Scientist: The target is a universal stress protein from a Chloroflexota bacterium, possibly just one domain of it. The site is a strand near its C-terminus, with neighboring helices and loops.

The target sequence is: MLKFKRILVPVSGSPSDRDAVALACNVAKASKGKIYVAYVIEVKRELPLDAEIDKEVGQGERILDEAERFAEEIPCTIETDLLQAREAGPALVDEAIERNVDLIIIGVPYRKRFGEFYWGRVPPYILRNAPCQVWICREAISAG

The starting design, a 64-residue minibinder, is: SDEESKELLEMFPDKEFVRVELNGGQIIYVTAKTEEEAEELAEAMEDLLGLTIFKAEIIEREEN

The predicted pose of the binder on its target:
Amino acid sequence: MLKFKRILVPVSGSPSDRDAVALACNVAKASKGKIYVAYVIEVKRELPLDAEIDKEVGQGERILDEAERFAEEIPCTIETDLLQAREAGPALVDEAIERNVDLIIIGVPYRKRFGEFYWGRVPPYILRNAPCQVWICREAISAG
Amino acid sequence: SDEESKELLEMFPDKEFVRVELNGGQIIYVTAKTEEEAEELAEAMEDLLGLTIFKAEIIEREEN
């Protein structure tokens, strides 16, 4: 039986966030695991890493609040974290190491560019670099 | 879709993948190191997710 005790869910504000959170909640129920939901603000190199970027902070807080409200409806308890970093991929891998995460679930929208599916930059980075299991949760395609 | 699966296998030649389709139409791609691990994960995913799964299958690399 699969058991995951510490699950990290990166969120981006896309509809696929809900699928990833719901999946994490389902998985955590079996093991009574903890769920960490993280949003990363990427800070430009021109600014100090701890810069006060009020608009981006507000957007991140709204995204995390939406995830928390969604989890409450299931119901499921999550812990949210708002991070600032130069690059989201490395920051999420570092967060997974720091919290001893054993599963990362990444929601991915169904998105094509020029006829090819577009994964974004972060999911491939995490697949290559995470020290734990990684699941990609791709949103449903509209049935025609 | 087959295109997504093919892309994942091409991007990660050292990994195996289990493709889990949920009844709502979402797809979960689960990584594995070996075909044996992928078989174990496919069965374990069915147990873990139960009635929310439509099917779980290992993504085959090719037939060339």

How do they fit together?

Colleague: All structures and outcomes here are computed, and none is an experimental measurement. The binder's second strand pairs with the target strand running from Gln133 to Arg138. Its first helix lies against the target's Phe117 and Trp119, and its second covers the target's Leu2, Leu23, Val27 and Trp135.

Scientist: Each trial alters the current lead, initially that starting design. What does Leu41 to Ile do in the binder's second helix?

Colleague: Predicted binding stays about the same. Both side chains touch the target's Leu2, so either shape seems to serve. Leu41 stays.

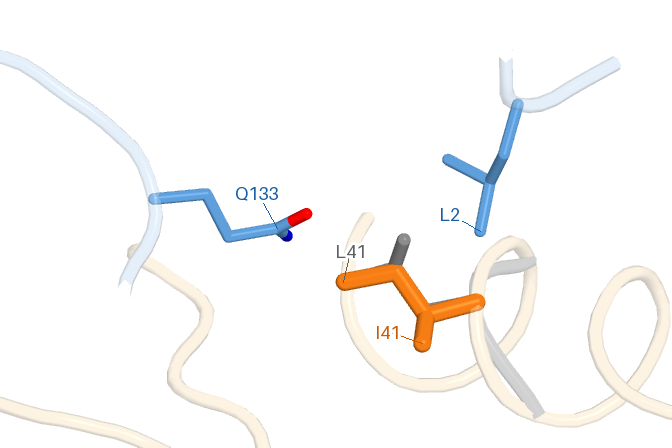
Leu41 to Ile near target Leu2 and Gln133, with the old side chain gray, the new one orange and target residues blue. Dashes in these pictures mark polar contacts in a single prediction; some don't hold up in repeat predictions, and the text doesn't count them.

Scientist: And Glu7 to Leu in the first helix, with Ile28 to Leu in the second strand?

Colleague: The predicted effect is neutral. Leu7 avoids the like charge of the target's Glu116 but gives up a hydrogen bond to Trp119. Leu28 keeps the target's Leu23 and Trp135 and adds Cys137. Gains and losses may cancel, and neither change is kept.

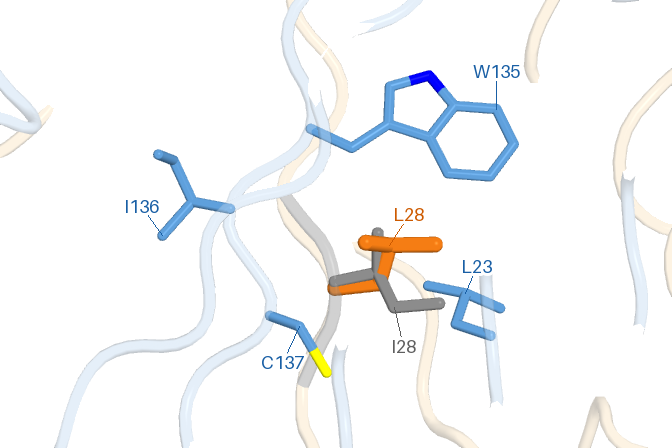
Ile28 to Leu, with target Leu23, Trp135, Ile136 and Cys137.

Scientist: What about Glu7 to Ala with Leu48 to Lys?

Colleague: That is expected to be a weaker binder. Ala7 makes no lasting contact, and Lys48, in the second helix, trades the target's Val27 for Met1. A charge may suit this hydrophobic patch poorly, though either change could be responsible.

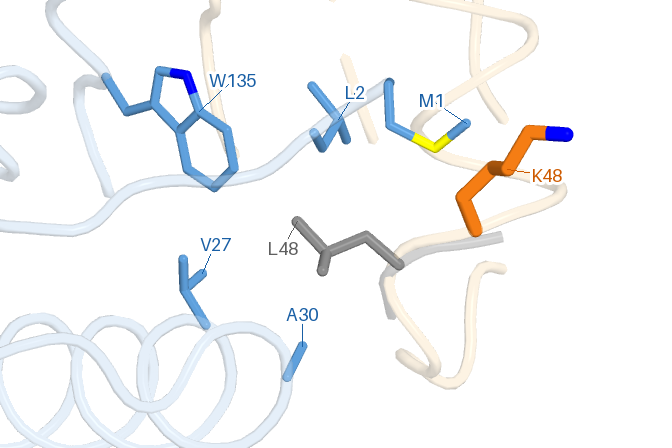
Leu48 to Lys, with target Met1, Leu2, Val27, Ala30 and Trp135.

Scientist: Thr52 to His, in a loop?

Colleague: Predicted affinity is essentially unchanged. Both residues only graze the target's Asn26, and Thr52 stays.

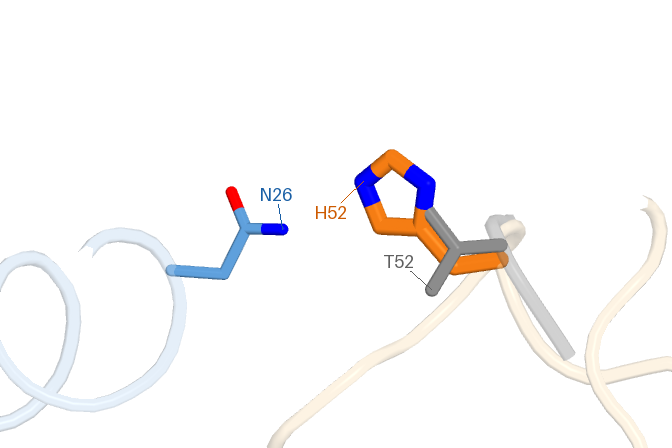
Thr52 to His beside target Asn26.

Scientist: How about Glu4 to Tyr in the first helix, with Phe12 to Tyr in the following loop?

Colleague: The pair is predicted to destabilize the complex. Tyr4 hydrogen-bonds to the backbone of the target's Pro109 but lacks glutamate's salt bridge to Arg138. Tyr12 bonds to the target's Pro124 backbone and loses touch with Arg128. The binder's Glu7 and Tyr29 also leave the target's Trp119, so there are several possible causes.

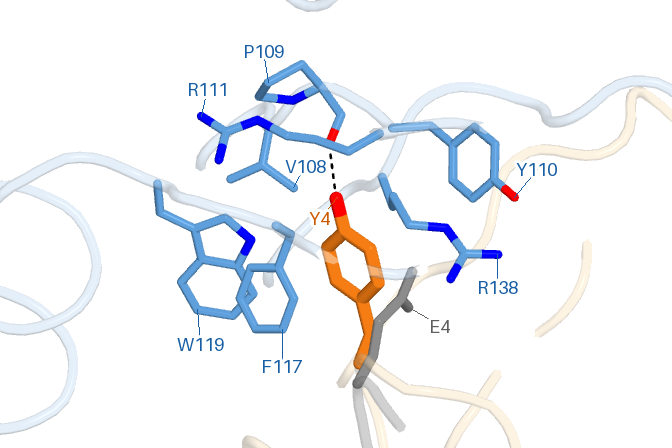
Glu4 to Tyr, with target residues including Pro109, Trp119 and Arg138.

Scientist: And Glu4 to Lys with Phe12 to Leu?

Colleague: This design is predicted to bind more weakly. Lys4 bonds to the target's Phe117 backbone, but puts a positive charge where the Arg138 salt bridge was. The smaller Leu12 no longer reaches the target's Pro124. Either could matter, and both are dropped.

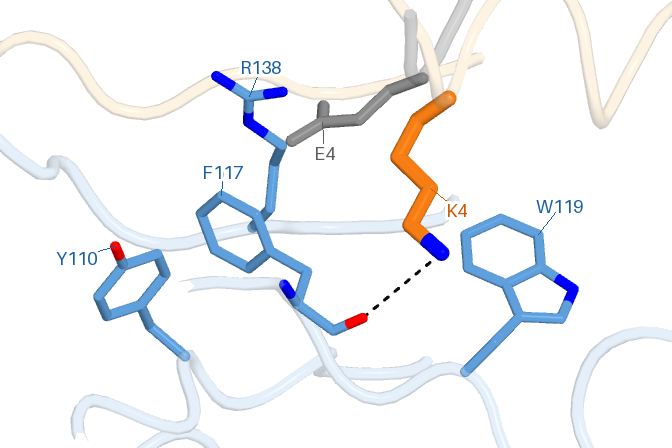
Glu4 to Lys, with target Tyr110, Phe117, Trp119 and Arg138.

Scientist: What happens with Ile27 to Glu, in the second strand?

Colleague: The predicted effect is negative. Glu27 keeps the backbone pairing with the target's Arg138 and even adds a salt bridge to it, so the local contacts don't explain this. Possibly the strand prefers a beta-branched residue, or stripping water from the charge costs more than the bridge repays.

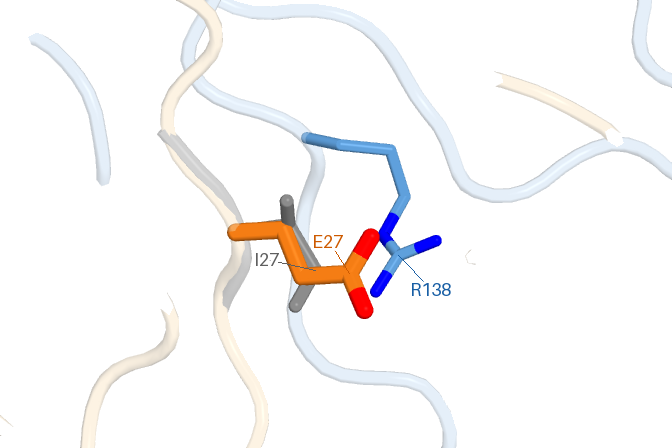
Ile27 to Glu beside target Arg138.

Scientist: Glu3 to Asp, in the first helix?

Colleague: It makes no real difference to predicted binding. The shorter acid still forms the salt bridge with the target's Lys112. The starting design remains the current lead.

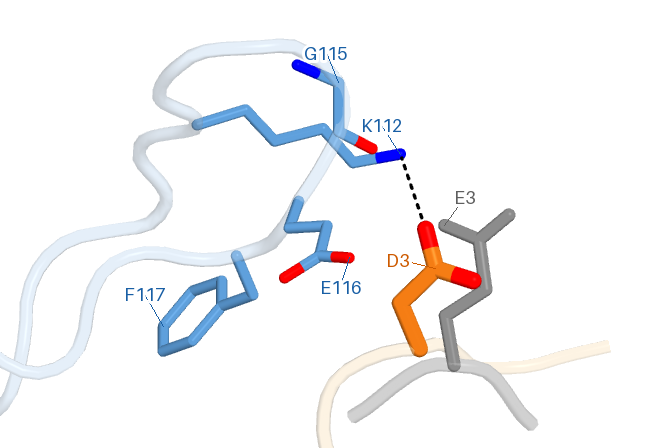
Glu3 to Asp, with target Lys112, Gly115, Glu116 and Phe117.

Scientist: What about Gly24 to Asp in a loop, with Tyr29 to Trp in the second strand?

Colleague: That is expected to be a stronger binder, and it becomes the current lead. Trp29 retains tyrosine's contacts with the target's Trp119 and Ile136, and its broader ring also reaches Arg138. The binder's Thr31 gains a backbone hydrogen bond with the target's Val134, extending the strand pairing. Asp24, like glycine, only brushes the target's Ala140. This trial cannot divide the credit.

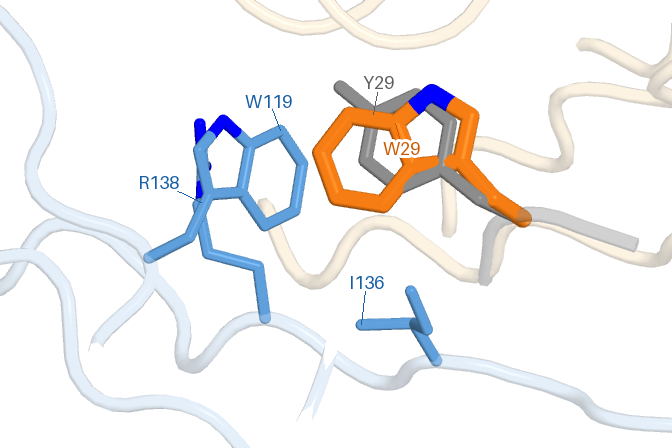
Tyr29 to Trp, with target Trp119, Ile136 and Arg138.

Scientist: Then Glu4 to Pro, with Trp29 back to Tyr?

Colleague: Together they are predicted to destabilize the complex. Pro4 loses the salt bridge to the target's Arg138 and may disturb the helix. Tyr29 holds the target's Ile136 but not Trp119 or Arg138, and the backbone bond to Val134 disappears. That fits a role for tryptophan without isolating it.

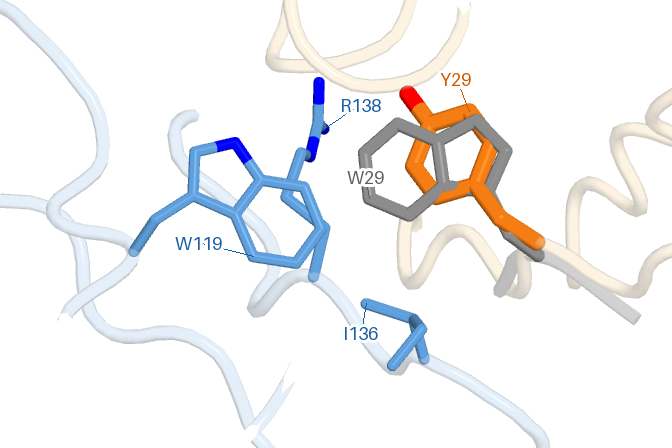
Trp29 to Tyr, with target Trp119, Ile136 and Arg138.

Scientist: And Asp24 to Phe?

Colleague: It is predicted to bind more weakly. Phe24 merely skims the target's Ala140 and Ile141, so contacts offer little explanation. Aspartate often suits tight turns, whereas this ring may be left exposed. Asp24 stays.

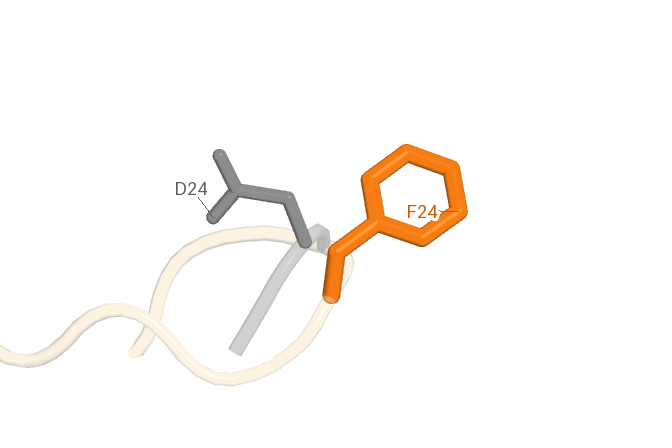
Asp24 to Phe, with no target residue close enough to be drawn.

Scientist: What does Phe12 to Tyr do by itself?

Colleague: The predicted effect is neutral. The ring still lies against the target's Leu127 and Arg128, while a backbone hydrogen bond replaces the packing against Pro124. Either aromatic seems acceptable, and Phe12 stays.

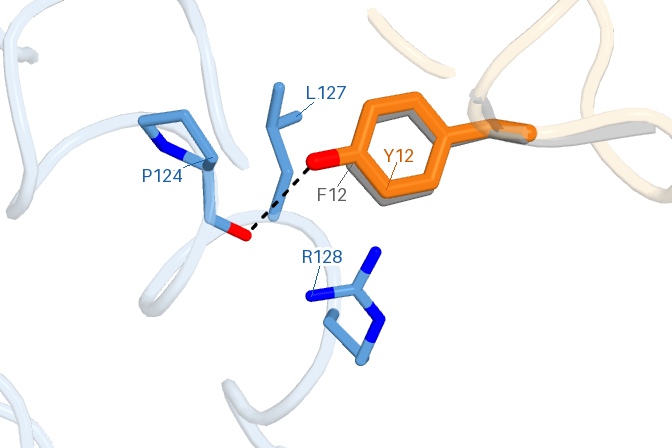
Phe12 to Tyr, with target Pro124, Leu127 and Arg128.

Scientist: Gln26 to Arg, in the second strand?

Colleague: This one is predicted to bind more tightly and becomes the current lead. Glutamine already touches the target's Asp19, but arginine forms a salt bridge with it and also reaches Glu139 and Ala140. A long, positive side chain probably complements this acidic corner.

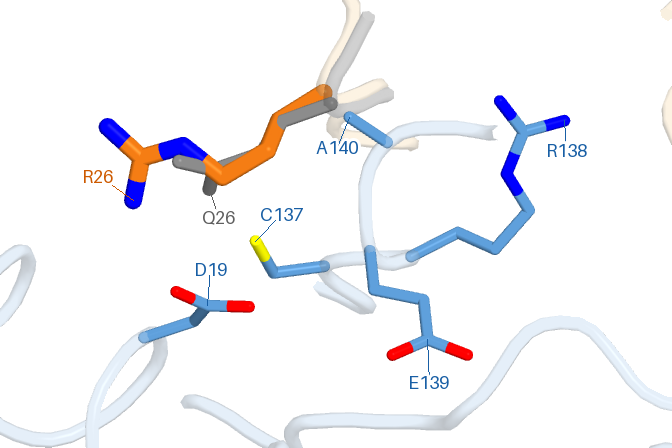
Gln26 to Arg, with target Asp19 and Cys137 through Ala140.

Scientist: How about Ile27 to Val, with Glu40 to Met in the second helix?

Colleague: Predicted binding holds level. Val27, also beta-branched, preserves the backbone pairing and side-chain contact with the target's Arg138. Met40 makes only a glancing contact with the target's Leu2, where glutamate sat snugly. Neither is kept.

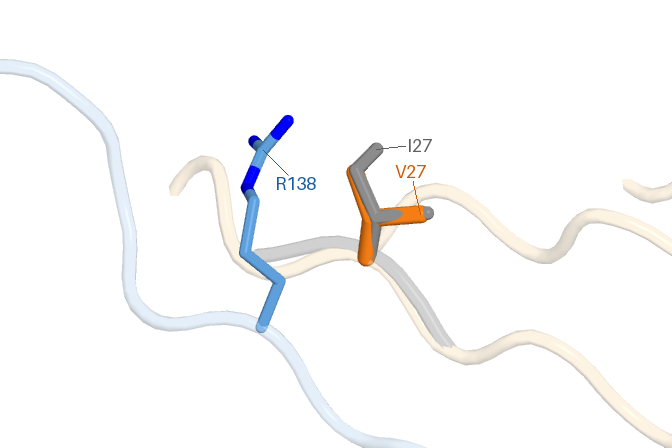
Ile27 to Val beside target Arg138.

Scientist: And Met45 to Phe, in the second helix?

Colleague: That is expected to be a much weaker binder. Phe45 keeps the target's Trp135 and adds Leu2, but the binder's Thr31 loses its hydrogen bonds to the target's Gln133, and Glu40 leaves Leu2. The rigid ring may crowd a space that flexible methionine fits.

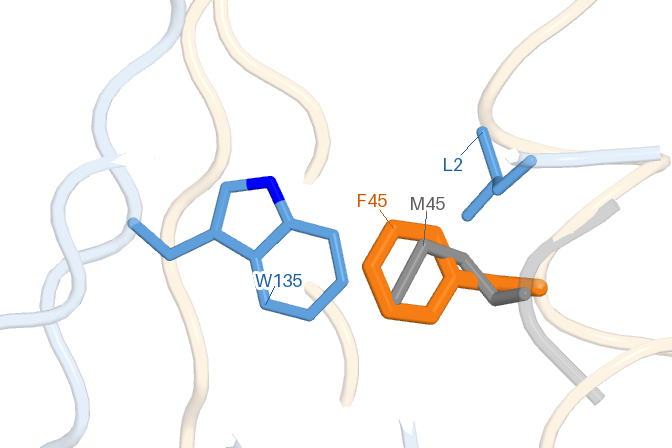
Met45 to Phe, with target Leu2 and Trp135.

Scientist: What about Glu4 to Tyr with Leu48 to Val?

Colleague: The predicted effect is neutral, so neither is kept. Val48 preserves leucine's contacts in this lead, with the target's Leu2, Phe4 and Trp135. Tyr4 gives up the Arg138 salt bridge and Trp119 contact, but touches the target's Val108 and bonds to the Pro109 backbone. The bridge therefore looks replaceable, at least in this combination.

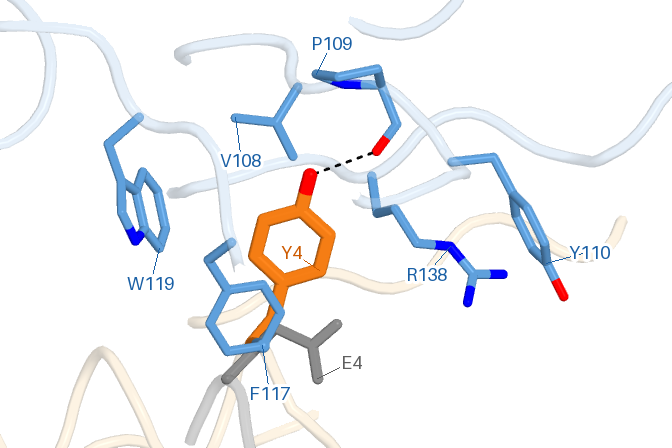
Glu4 to Tyr, with target residues including Val108, Pro109, Phe117 and Arg138.

Scientist: And Met45 to Phe with Leu51 to Phe, in a loop?

Colleague: The pair is predicted to destabilize the complex greatly. Phe51 settles against the target's Leu23 and Asn26, where leucine hardly reached Asn26. However, a hydrogen bond to the target's Gln133 is lost, and the binder's Glu40 and Leu41 leave Leu2. Given its result alone, Phe45 is the likely cause.

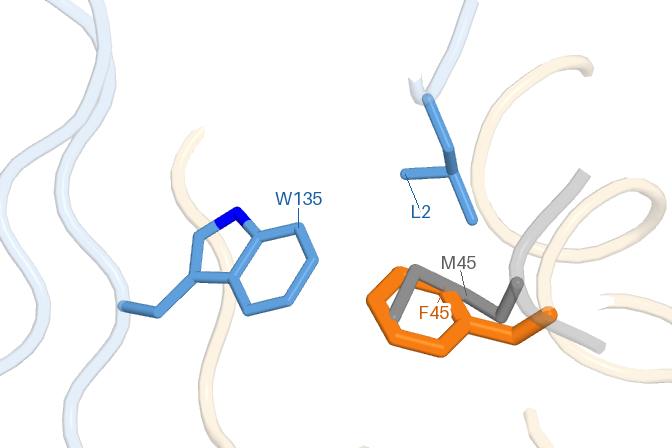
Met45 to Phe, with target Leu2 and Trp135.

Scientist: Lys15 to Gln in a loop, with Ala32 to Gly in the second strand?

Colleague: The predicted effect is strongly negative. Gln15 keeps lysine's hydrogen bond to the target's Leu127 backbone, and neither residue at position 32 has a lasting target contact. Yet the binder's Thr31 loses its bonds to the target's Gln133. Glycine may loosen the strand, though the lost lysine charge could also matter.

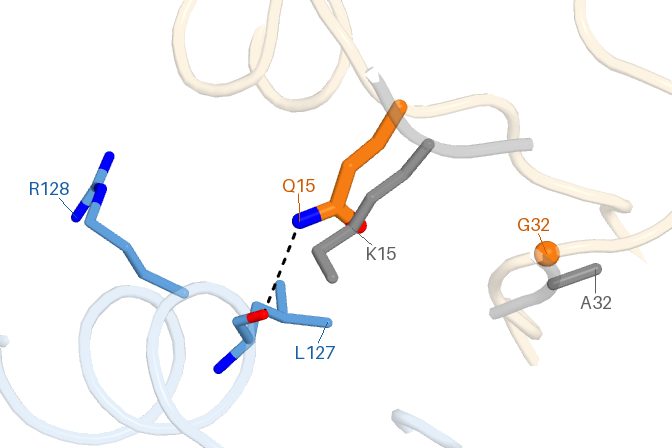
Lys15 to Gln and Ala32 to Gly, with target Leu127 and Arg128.

Scientist: Which design comes out best overall?

Colleague: The one carrying Gly24 to Asp, Gln26 to Arg and Tyr29 to Trp. It is predicted to bind more tightly than the start, with a confidently modelled interface.

Its sequence is: SDEESKELLEMFPDKEFVRVELNDGRIIWVTAKTEEEAEELAEAMEDLLGLTIFKAEIIEREEN

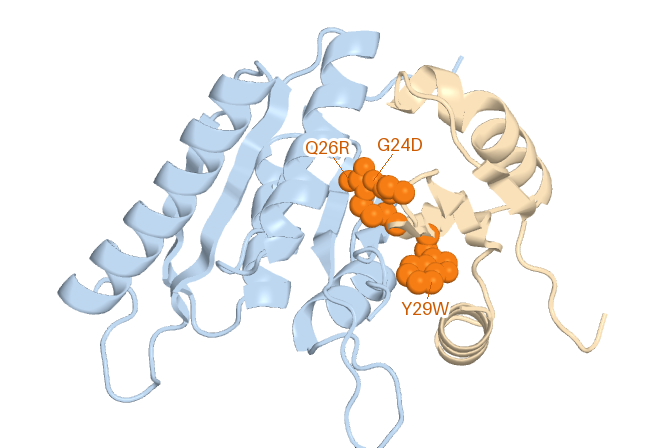
The final complex, with the target pale blue, the binder pale orange and side chains that differ from the start as orange spheres.

Scientist: So what does this target want from a binder?

Colleague: The predictions favor a strand paired with the target's Val134, Ile136 and Arg138. Along it, they favor arginine at binder position 26 facing Asp19, a beta-branched hydrophobic residue at 27, and Thr31 bonding to Gln133. Tryptophan at 29, spanning the target's Trp119 and Arg138, is favored together with Asp24 in the preceding loop.

Around that strand, they favor an aromatic at binder position 12 against the target's Leu127, and aliphatic side chains at 28, 41 and 48, with flexible Met45, over the target's Leu2, Leu23 and Trp135 patch. Glutamate at binder position 4 suits Arg138, though tyrosine can be tolerated.

They argue against phenylalanine at 45 or 24 and glutamate at 27. Lysine or proline at 4, Leu12, Ala7, Lys48, Gln15 and Gly32 are suspect too, but appear only in paired changes. An added contact or salt bridge does not by itself ensure better predicted binding.